# Side-chain replacements in an antibody Fv modelled against a Nosematidae SUI1 domain-containing protein

Target sequence: MENGLSEQEIKLIKIKVQHVRNKKITKIENIPSGDCDRVLDILKKKMACGGSKHADGTIQIQGDKTHTDIVNIIKTLVEGCRVEMNGRVS

Starting antibody Fv: VH: EVKLEESGGGLVQPGGSMKLSCATSGFTFEYYAMDWVRQSPEKGLEWVAEIESEFFDYATYYAESVKGRFTISRDDSKRRVYLQMNTLRAEDTGIYYCTGFDYEIGGFAYWGQGTLVTVSA VL: DVVMTQTPLSLPVSLGNQASISCRSSQSLVNSSGETFLHWYLQKPGQSPKLLIYKVSNRASGVPDRFSGSGSGTDFTLKISRVEAEDLGVYFCSQTYNDVSTFGSGTKLEIK

Here is the predicted structure of the unmutated complex.
Amino acid sequence: MENGLSEQEIKLIKIKVQHVRNKKITKIENIPSGDCDRVLDILKKKMACGGSKHADGTIQIQGDKTHTDIVNIIKTLVEGCRVEMNGRVS
Amino acid sequence: EVKLEESGGGLVQPGGSMKLSCATSGFTFEYYAMDWVRQSPEKGLEWVAEIESEFFDYATYYAESVKGRFTISRDDSKRRVYLQMNTLRAEDTGIYYCTGFDYEIGGFAYWGQGTLVTVSA
Amino acid sequence: DVVMTQTPLSLPVSLGNQASISCRSSQSLVNSSGETFLHWYLQKPGQSPKLLIYKVSNRASGVPDRFSGSGSGTDFTLKISRVEAEDLGVYFCSQTYNDVSTFGSGTKLEIK
Repeated sequence: MENGLSEQEIKLIKIKVQHVRNKKITKIENIPSGDCDRVLDILKKKMACGGSKHADGTIQIQGDKTHTDIVNIIKTLVEGCRVEMNGRVS
Repeated sequence: EVKLEESGGGLVQPGGSMKLSCATSGFTFEYYAMDWVRQSPEKGLEWVAEIESEFFDYATYYAESVKGRFTISRDDSKRRVYLQMNTLRAEDTGIYYCTGFDYEIGGFAYWGQGTLVTVSA
Repeated sequence: DVVMTQTPLSLPVSLGNQASISCRSSQSLVNSSGETFLHWYLQKPGQSPKLLIYKVSNRASGVPDRFSGSGSGTDFTLKISRVEAEDLGVYFCSQTYNDVSTFGSGTKLEIK
């Protein structure tokens, strides 16, 4: 039996906006645990906003960043990933 | 185990001042907005003040009945929230609860046991 | 401020029977994302309030499935399908739609 043909996991990173009262945050899910700190630091710097990492590995950043270049930034930082945002995968 | 423990309540005369403290543990404090909610027989449950997490620049909000007299603050390194109450009035009498506001729930997820504040001559 | 009106104020019930509590808000609690910021709390005797149901119908962690919430817009209902002794206390509805959160006056659930 051939070893592991196409068993590579495609990382599906999900980006969504959470609305609380009149406030918005951008949640980024499924970032590999080894990449979370680096991704968070770069996003905070590029977006000039606050952010944090949850215990479950979810990254949150201040505001609605779905109208920025965030998808391309994530793809650059997490090699081989796909990104789902607003029901669209790219 | 999530714990919120209020302290600093007691008897105070009208016009006096008092500072409440809330010690927290068992959850990631810096991710939560923190609120004070009070309870009295006359008014039931009444939201008093909120301080947002760092995500929202620690913005503060107050009920109109306490605006200008009360100040909420937090110390994320100590996982504590405070309520400085000045110019106290009889209608401020009640049990004061420290609460953790969860942004995903959109509401008060955690409550302390409360501390009694009595404003009486 | 958003006024939250609960009925009834007192609800005697036999163990094992269904209980139903109504909450009405003076305005819609639905935000621009379609989420509804209506919650239910239970305060047992001598205790602080505890979250029971959030955003109309979502049970908080550890809440039994005999509790269910429903409603839309301004009209909401909490149902307990089979009341047990540990369900006794005062139930509050609450809104967190805007910056000023408000609570209903409470419904005391007690054994008939």

The site on the target, a SUI1 domain-containing protein from Nosematidae, comprised strand residues H19, V20, K23, I25, G51, S52, Q60, I61 and Q62 and loop residues R21, N22 and G50. Antibody residues are marked HC (heavy chain) or LC (light chain) and numbered sequentially along each chain; unmarked residues belong to the target.

All structures and effects described here were computed, and none was measured. Each mutant was made from the current lead and compared with it. The first lead was the starting Fv, which could not be placed reliably on the target.

## 1. HC F56→I

The interface after HC F56→I was predicted to be less stable. The replacement exchanged an aromatic ring in CDR-H2 for a smaller, branched side chain. Neither antibody had a dependable pose, so no particular contact could account for the decline, and phenylalanine stayed.

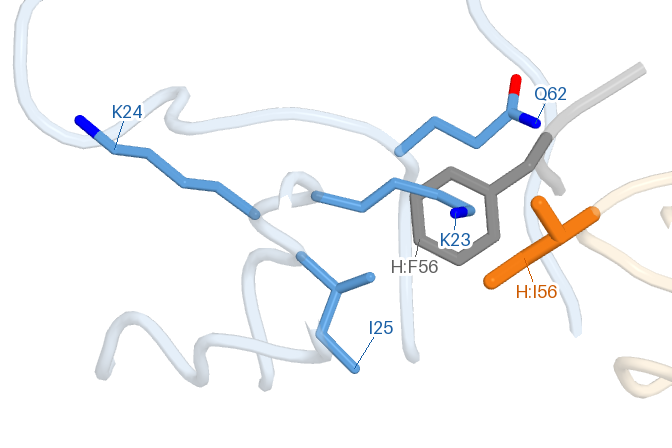
HC F56→I near target K23, K24, I25 and Q62, with the old side chain gray, the new one orange and target residues blue. Dashes in these pictures mark polar contacts in a single prediction; the text goes by what most predictions agree on, which may be fewer bonds.

## 2. LC S33→Q + LC N98→E

Following LC S33→Q + LC N98→E, predicted binding was reduced. The pair lengthened a polar side chain in CDR-L1 and put a negative charge into CDR-L3. The pose remained uncertain, leaving the cause unknown, and neither replacement was kept.

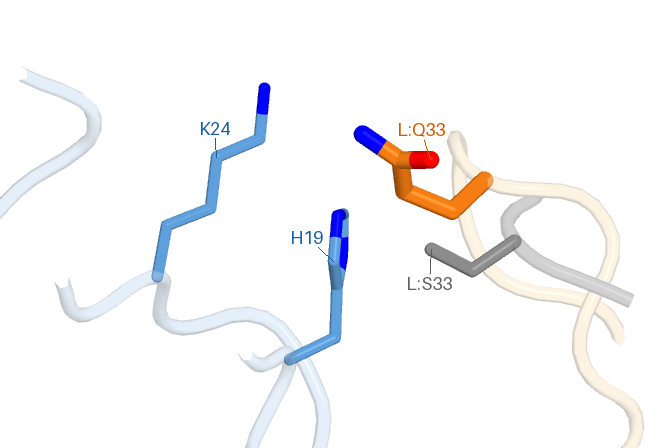
LC S33→Q, with target H19 and K24.

## 3. HC F101→L

The computed outcome of HC F101→L was essentially no change. Leucine preserved the hydrophobic character of this CDR-H3 position while removing its ring. The antibody still found no convincing placement, and the starting Fv remained the lead.

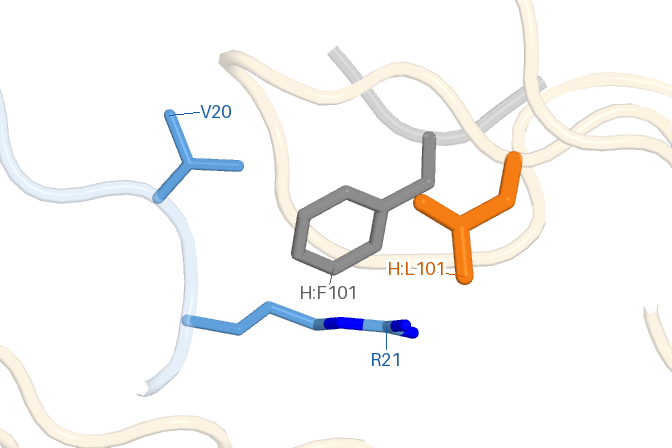
HC F101→L, with target V20 and R21.

## 4. HC F101→L + LC S32→G

For HC F101→L + LC S32→G, the prediction was improved binding. A credible pose emerged, with HC L101 lying against R21 and LC G32, in CDR-L1, grazing H19.

Because the leucine alone had made little difference, the gain pointed to the glycine, either by itself or in partnership with the leucine. Glycine takes up minimal room and allows unusual backbone angles, which may have let the loop settle beside the target. This mutant became the current lead.

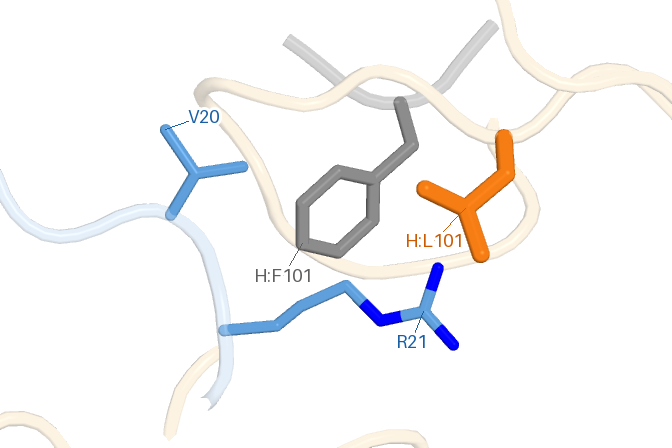
HC F101→L in the double mutant, with target V20 and R21.

## 5. LC L29→V

The LC L29→V mutant showed better modelled binding. Neither leucine nor valine at this CDR-L1 position touched the target consistently, so contacts did not explain the gain. The shorter side chain may have altered how the loop sat on its own domain. Valine was carried forward.

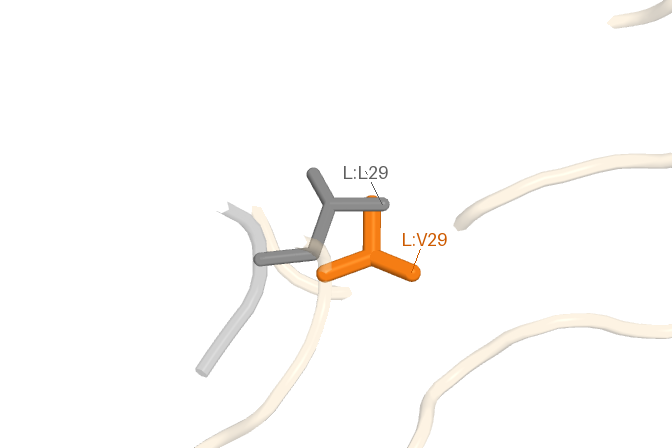
LC L29→V, with no target residue close enough to be drawn.

## 6. LC S101→A

Predicted affinity for LC S101→A went down. This CDR-L3 position had no persistent target contact before or after losing its hydroxyl, yet on the other chain HC F56 lost its packing against Q62. An indirect shift in the pose was one possible cause. Serine was retained.

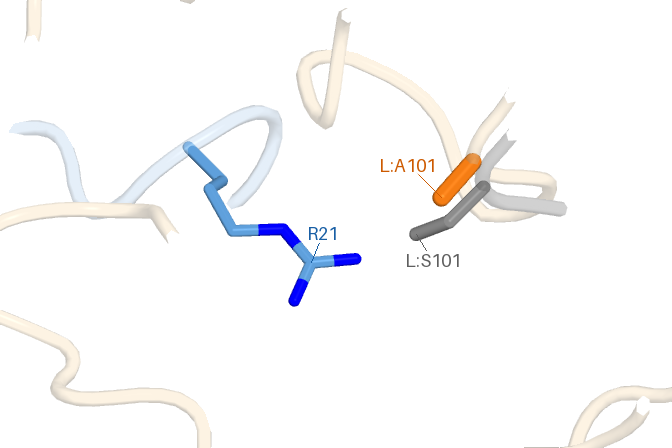
LC S101→A, with target R21.

## 7. HC F55→Y + LC G32→S

The modelled interface after HC F55→Y + LC G32→S was far less stable. In the current lead, HC F55 of CDR-H2 nestled against I25, G50, G51, S52, Q60, I61 and Q62, while LC G32 brushed H19. The mutant could no longer be positioned reliably.

A hydroxyl on the closely surrounded ring could have been disruptive, as could undoing the glycine that had accompanied the first credible pose. This mutant could not distinguish the two, and both were discarded.

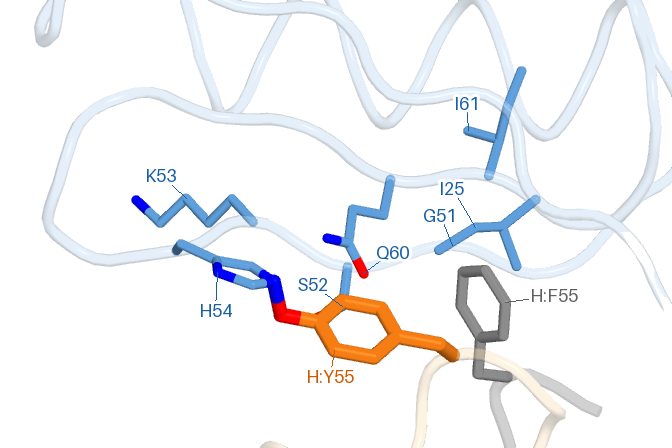
HC F55→Y among target I25, G51, S52, K53, H54, Q60 and I61.

## 8. LC T96→D + LC N98→Q

With LC T96→D + LC N98→Q, computed binding was reduced. In CDR-L3, the backbone of LC T96 had hydrogen-bonded to R21; aspartate only rested against that arginine and formed no salt bridge. LC N98 had lightly touched R21 and N22, whereas glutamine reached only N22. HC D57 also lost a hydrogen bond to Q62.

Placing an acid near arginine thus did not ensure an ion pair, which also needs suitable geometry. The lead was unchanged.

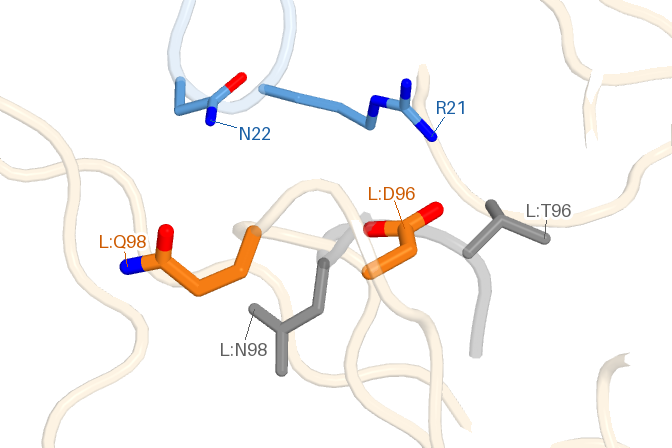
LC T96→D + LC N98→Q, with target R21 and N22.

## 9. HC Y103→I + LC D99→H

The predicted result of HC Y103→I + LC D99→H was a loss in target engagement. HC Y103 in CDR-H3 had leaned on V20, and LC D99 in CDR-L3 had hydrogen-bonded to N22. With an aromatic ring and a carboxylate removed together, the pose became uncertain and neither replacement could be singled out. Both were dropped.

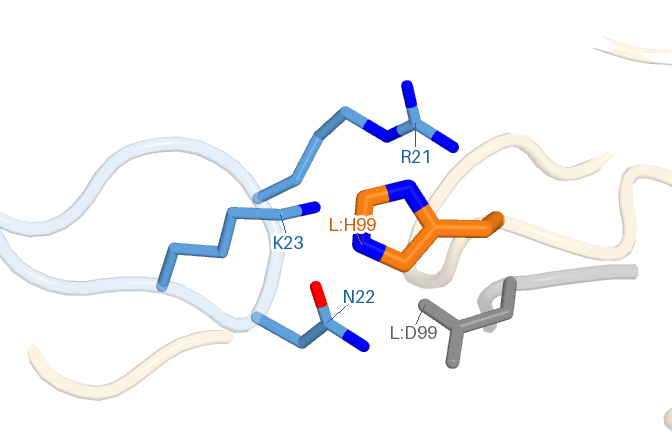
LC D99→H, with the mutant laid onto the earlier design's pose beside target R21, N22 and K23.

## 10. HC F55→S + LC N31→K

For HC F55→S + LC N31→K, the calculation gave much poorer binding. No trustworthy pose survived. Serine was probably too small to cover the patch that HC F55 had occupied, while lysine displaced a CDR-L1 asparagine that had hydrogen-bonded to the backbone of R21. The new positive charge may also have been unwelcome near that arginine. Their separate effects were unresolved, and the lead stood.

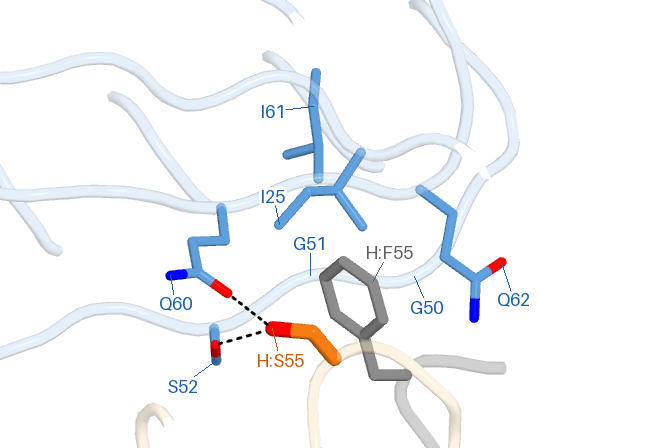
HC F55→S among target I25, G50, G51, S52, Q60, I61 and Q62.

## 11. HC Y31→N + LC S33→G + LC Y97→L

The HC Y31→N + LC S33→G + LC Y97→L mutant showed better predicted binding. In CDR-H1, HC Y31 had hydrogen-bonded to the backbone of K53, but asparagine made no lasting contact. LC G33 merely skimmed H19, where serine had packed more fully. In CDR-L3, LC L97 lay against R21 and N22 just as tyrosine had. The bond from HC D57 to Q62 disappeared.

These losses did not explain a gain, although smaller side chains might have eased the fit. All three replacements entered the current lead, with none individually credited.

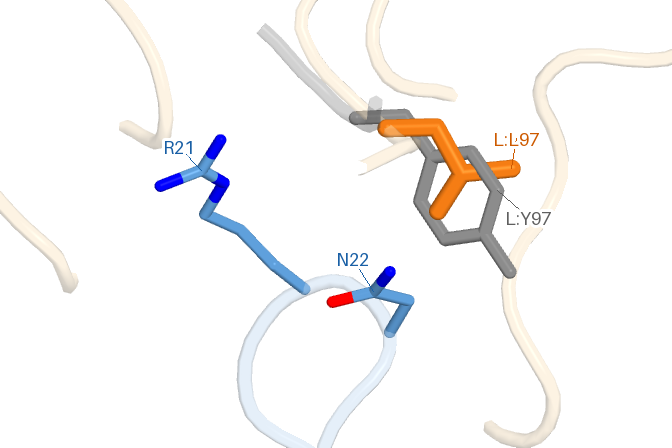
LC Y97→L, with target R21 and N22.

## 12. HC Y103→N

Predicted affinity for HC Y103→N stayed about the same. Asparagine, though smaller and more polar, kept the contact that tyrosine had made with V20. An aromatic ring therefore seemed dispensable here, but with no advantage from the change, tyrosine remained.

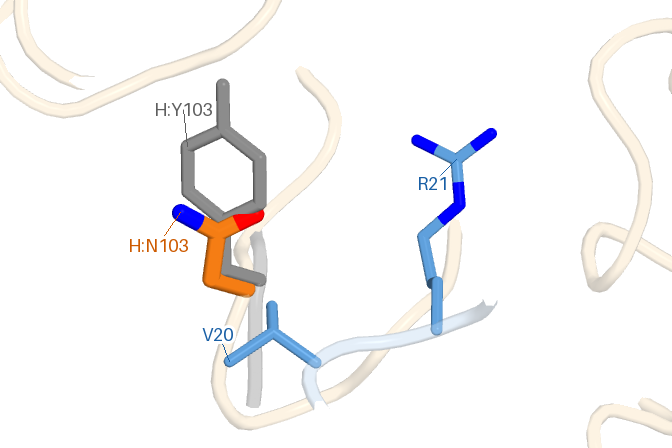
HC Y103→N, with target V20 and R21.

## 13. LC N31→E + LC D99→Q

The interface after LC N31→E + LC D99→Q was computed to be much less stable. LC E31 still touched R21 but gave up the asparagine's hydrogen bond to its backbone, instead contacting and hydrogen-bonding to H19. LC Q99 kept the bond to N22 and added packing against R21.

Elsewhere, salt bridges formed from HC E52 to R21 and from HC E104 to K27, and LC N98 bonded to N22, while the backbone of LC T96 lost its bond to R21. The new interactions apparently could not make up for a rearranged hold on R21. Neither replacement was kept.

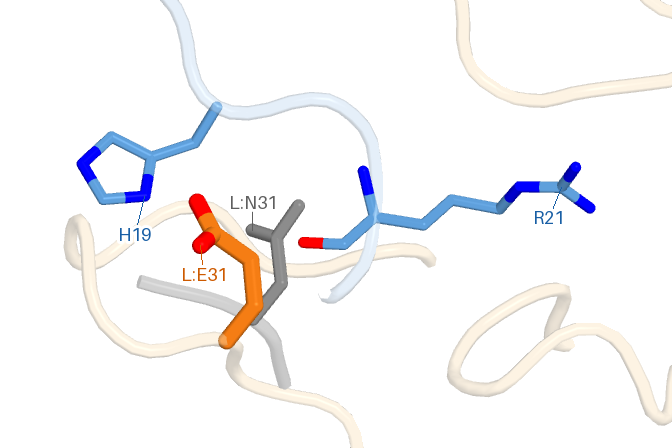
LC N31→E, with target H19 and R21.

## 14. HC F55→Y

Following HC F55→Y alone, modelled binding was sharply reduced. Tyrosine still lay against I25, G50, G51, Q60 and I61, and gained a hydrogen bond to the backbone of I61. However, it no longer packed against S52 or Q62, and neighbouring HC F56 also lost Q62.

This mutant isolated the cost of a single hydroxyl. Accommodating it probably displaced the ring from a close fit, at a price the new bond did not repay. Phenylalanine stayed.

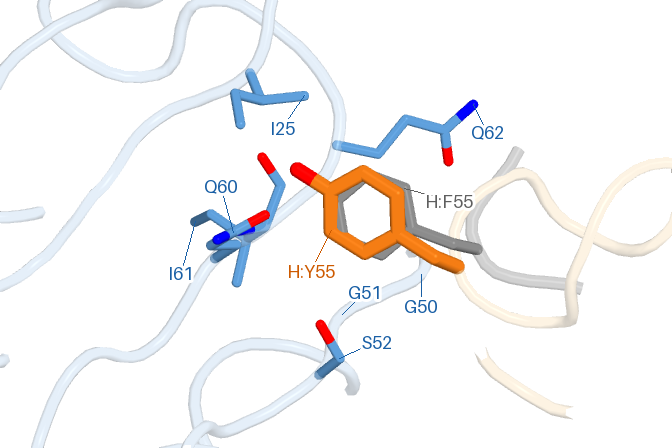
HC F55→Y among target I25, G50, G51, S52, Q60, I61 and Q62.

## 15. LC T96→Y + LC L97→N

The expected outcome of LC T96→Y + LC L97→N was a large loss of binding. LC Y96 pressed against R21 and N22 and hydrogen-bonded to R21, but the threonine's backbone bond was gone. LC N97 only brushed N22, where leucine had packed against both residues. HC F56 also slipped away from V20.

Added bulk at one position and lost hydrophobic surface at the next may have unsettled CDR-L3. The pair was set aside.

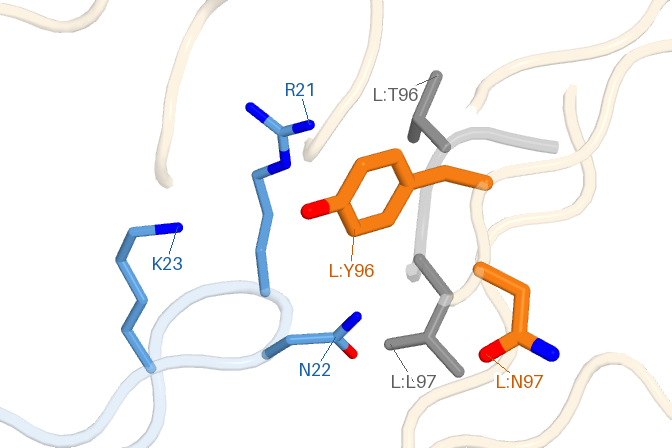
LC T96→Y + LC L97→N, with target R21, N22 and K23.

## 16. HC G107→A + LC F37→Y

For HC G107→A + LC F37→Y, the prediction was improved binding. LC Y37 in CDR-L1 preserved the phenylalanine's packing against R21 and added a hydrogen bond to its backbone. LC L97 gained a backbone-to-backbone bond with N22, although HC F56 lost contact with V20. HC position 107, in CDR-H3, had no sustained target contact as either residue.

Unlike the hydroxyl at HC 55, this one found a partner without costing its ring a contact. That offered a plausible explanation, though alanine might also have helped by stiffening its loop. Both joined the current lead.

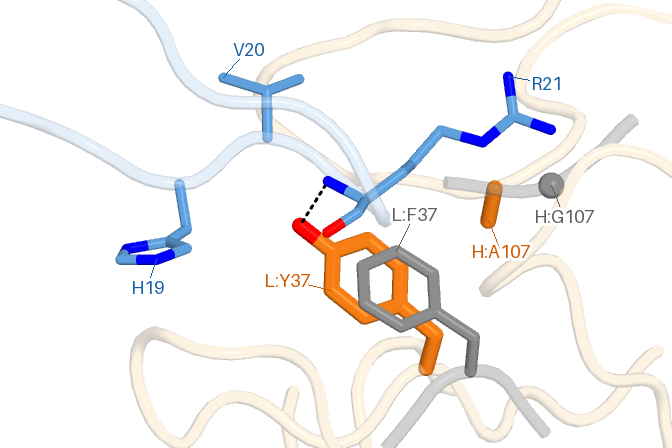
HC G107→A + LC F37→Y, with target H19, V20 and R21.

## 17. HC Y103→W

The HC Y103→W mutant showed essentially unchanged predicted binding. The larger indole kept the V20 contact and extended to I25 and Q60, while LC D99 gained a salt bridge with K23. These additions brought no net benefit. Together with the asparagine result, this suggested a position tolerant of very different sizes, and tyrosine was retained.

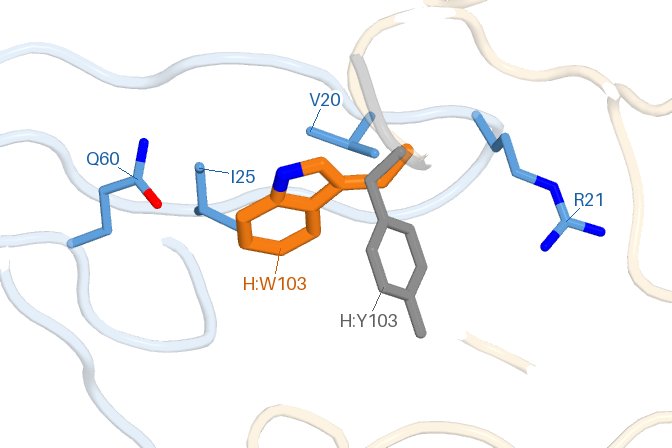
HC Y103→W, with target V20, R21, I25 and Q60.

## The resulting antibody

The best design overall was mutant 16, carrying HC Y31→N + HC F101→L + HC G107→A + LC L29→V + LC S32→G + LC S33→G + LC F37→Y + LC Y97→L. It was predicted to bind far better than the starting Fv, with moderate confidence in the modelled interface.

Final sequence: VH: EVKLEESGGGLVQPGGSMKLSCATSGFTFENYAMDWVRQSPEKGLEWVAEIESEFFDYATYYAESVKGRFTISRDDSKRRVYLQMNTLRAEDTGIYYCTGLDYEIGAFAYWGQGTLVTVSA VL: DVVMTQTPLSLPVSLGNQASISCRSSQSVVNGGGETYLHWYLQKPGQSPKLLIYKVSNRASGVPDRFSGSGSGTDFTLKISRVEAEDLGVYFCSQTLNDVSTFGSGTKLEIK

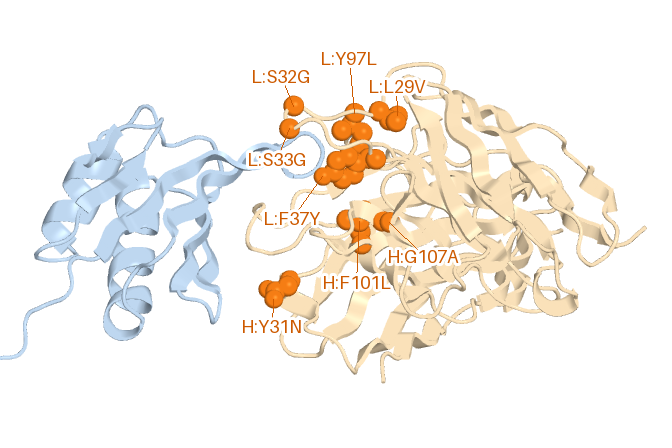
The whole final complex, with the target pale blue, the antibody pale orange and side chains that differ from the start as orange spheres.

## What the target wanted from a binder

The predictions favored phenylalanine at HC 55, fitted against I25, G50–S52 and Q60–Q62, with HC F56 alongside covering K23, I25 and Q62. They also favored enclosing R21 with complementary chemistry. Acidic HC E50 paired with its charge, hydrophobic HC L101 and LC L97 lay against it, and LC N31 and LC Y37 offered side-chain hydrogen bonds to its backbone. The backbones of LC T96 and LC N98 bonded to it as well.

Next door, N22 was held by LC D99 and the backbone of LC L97, and K23 formed a salt bridge with HC E52. Glycines at LC 32 and LC 33, near H19, belonged to improved combinations, and valine was preferred to leucine at LC 29. HC 103, against V20, accepted tyrosine, asparagine or tryptophan about equally.

The predictions argued most clearly against tyrosine at HC 55, and also against alanine at LC 101. Charged replacements at LC 31 and changes at LC 96 or LC 99 fared poorly, though they were tested only in pairs. Extra hydrogen bonds and salt bridges gave no assurance of better modelled binding, especially when they came with a disturbed fit around HC F55 or target R21.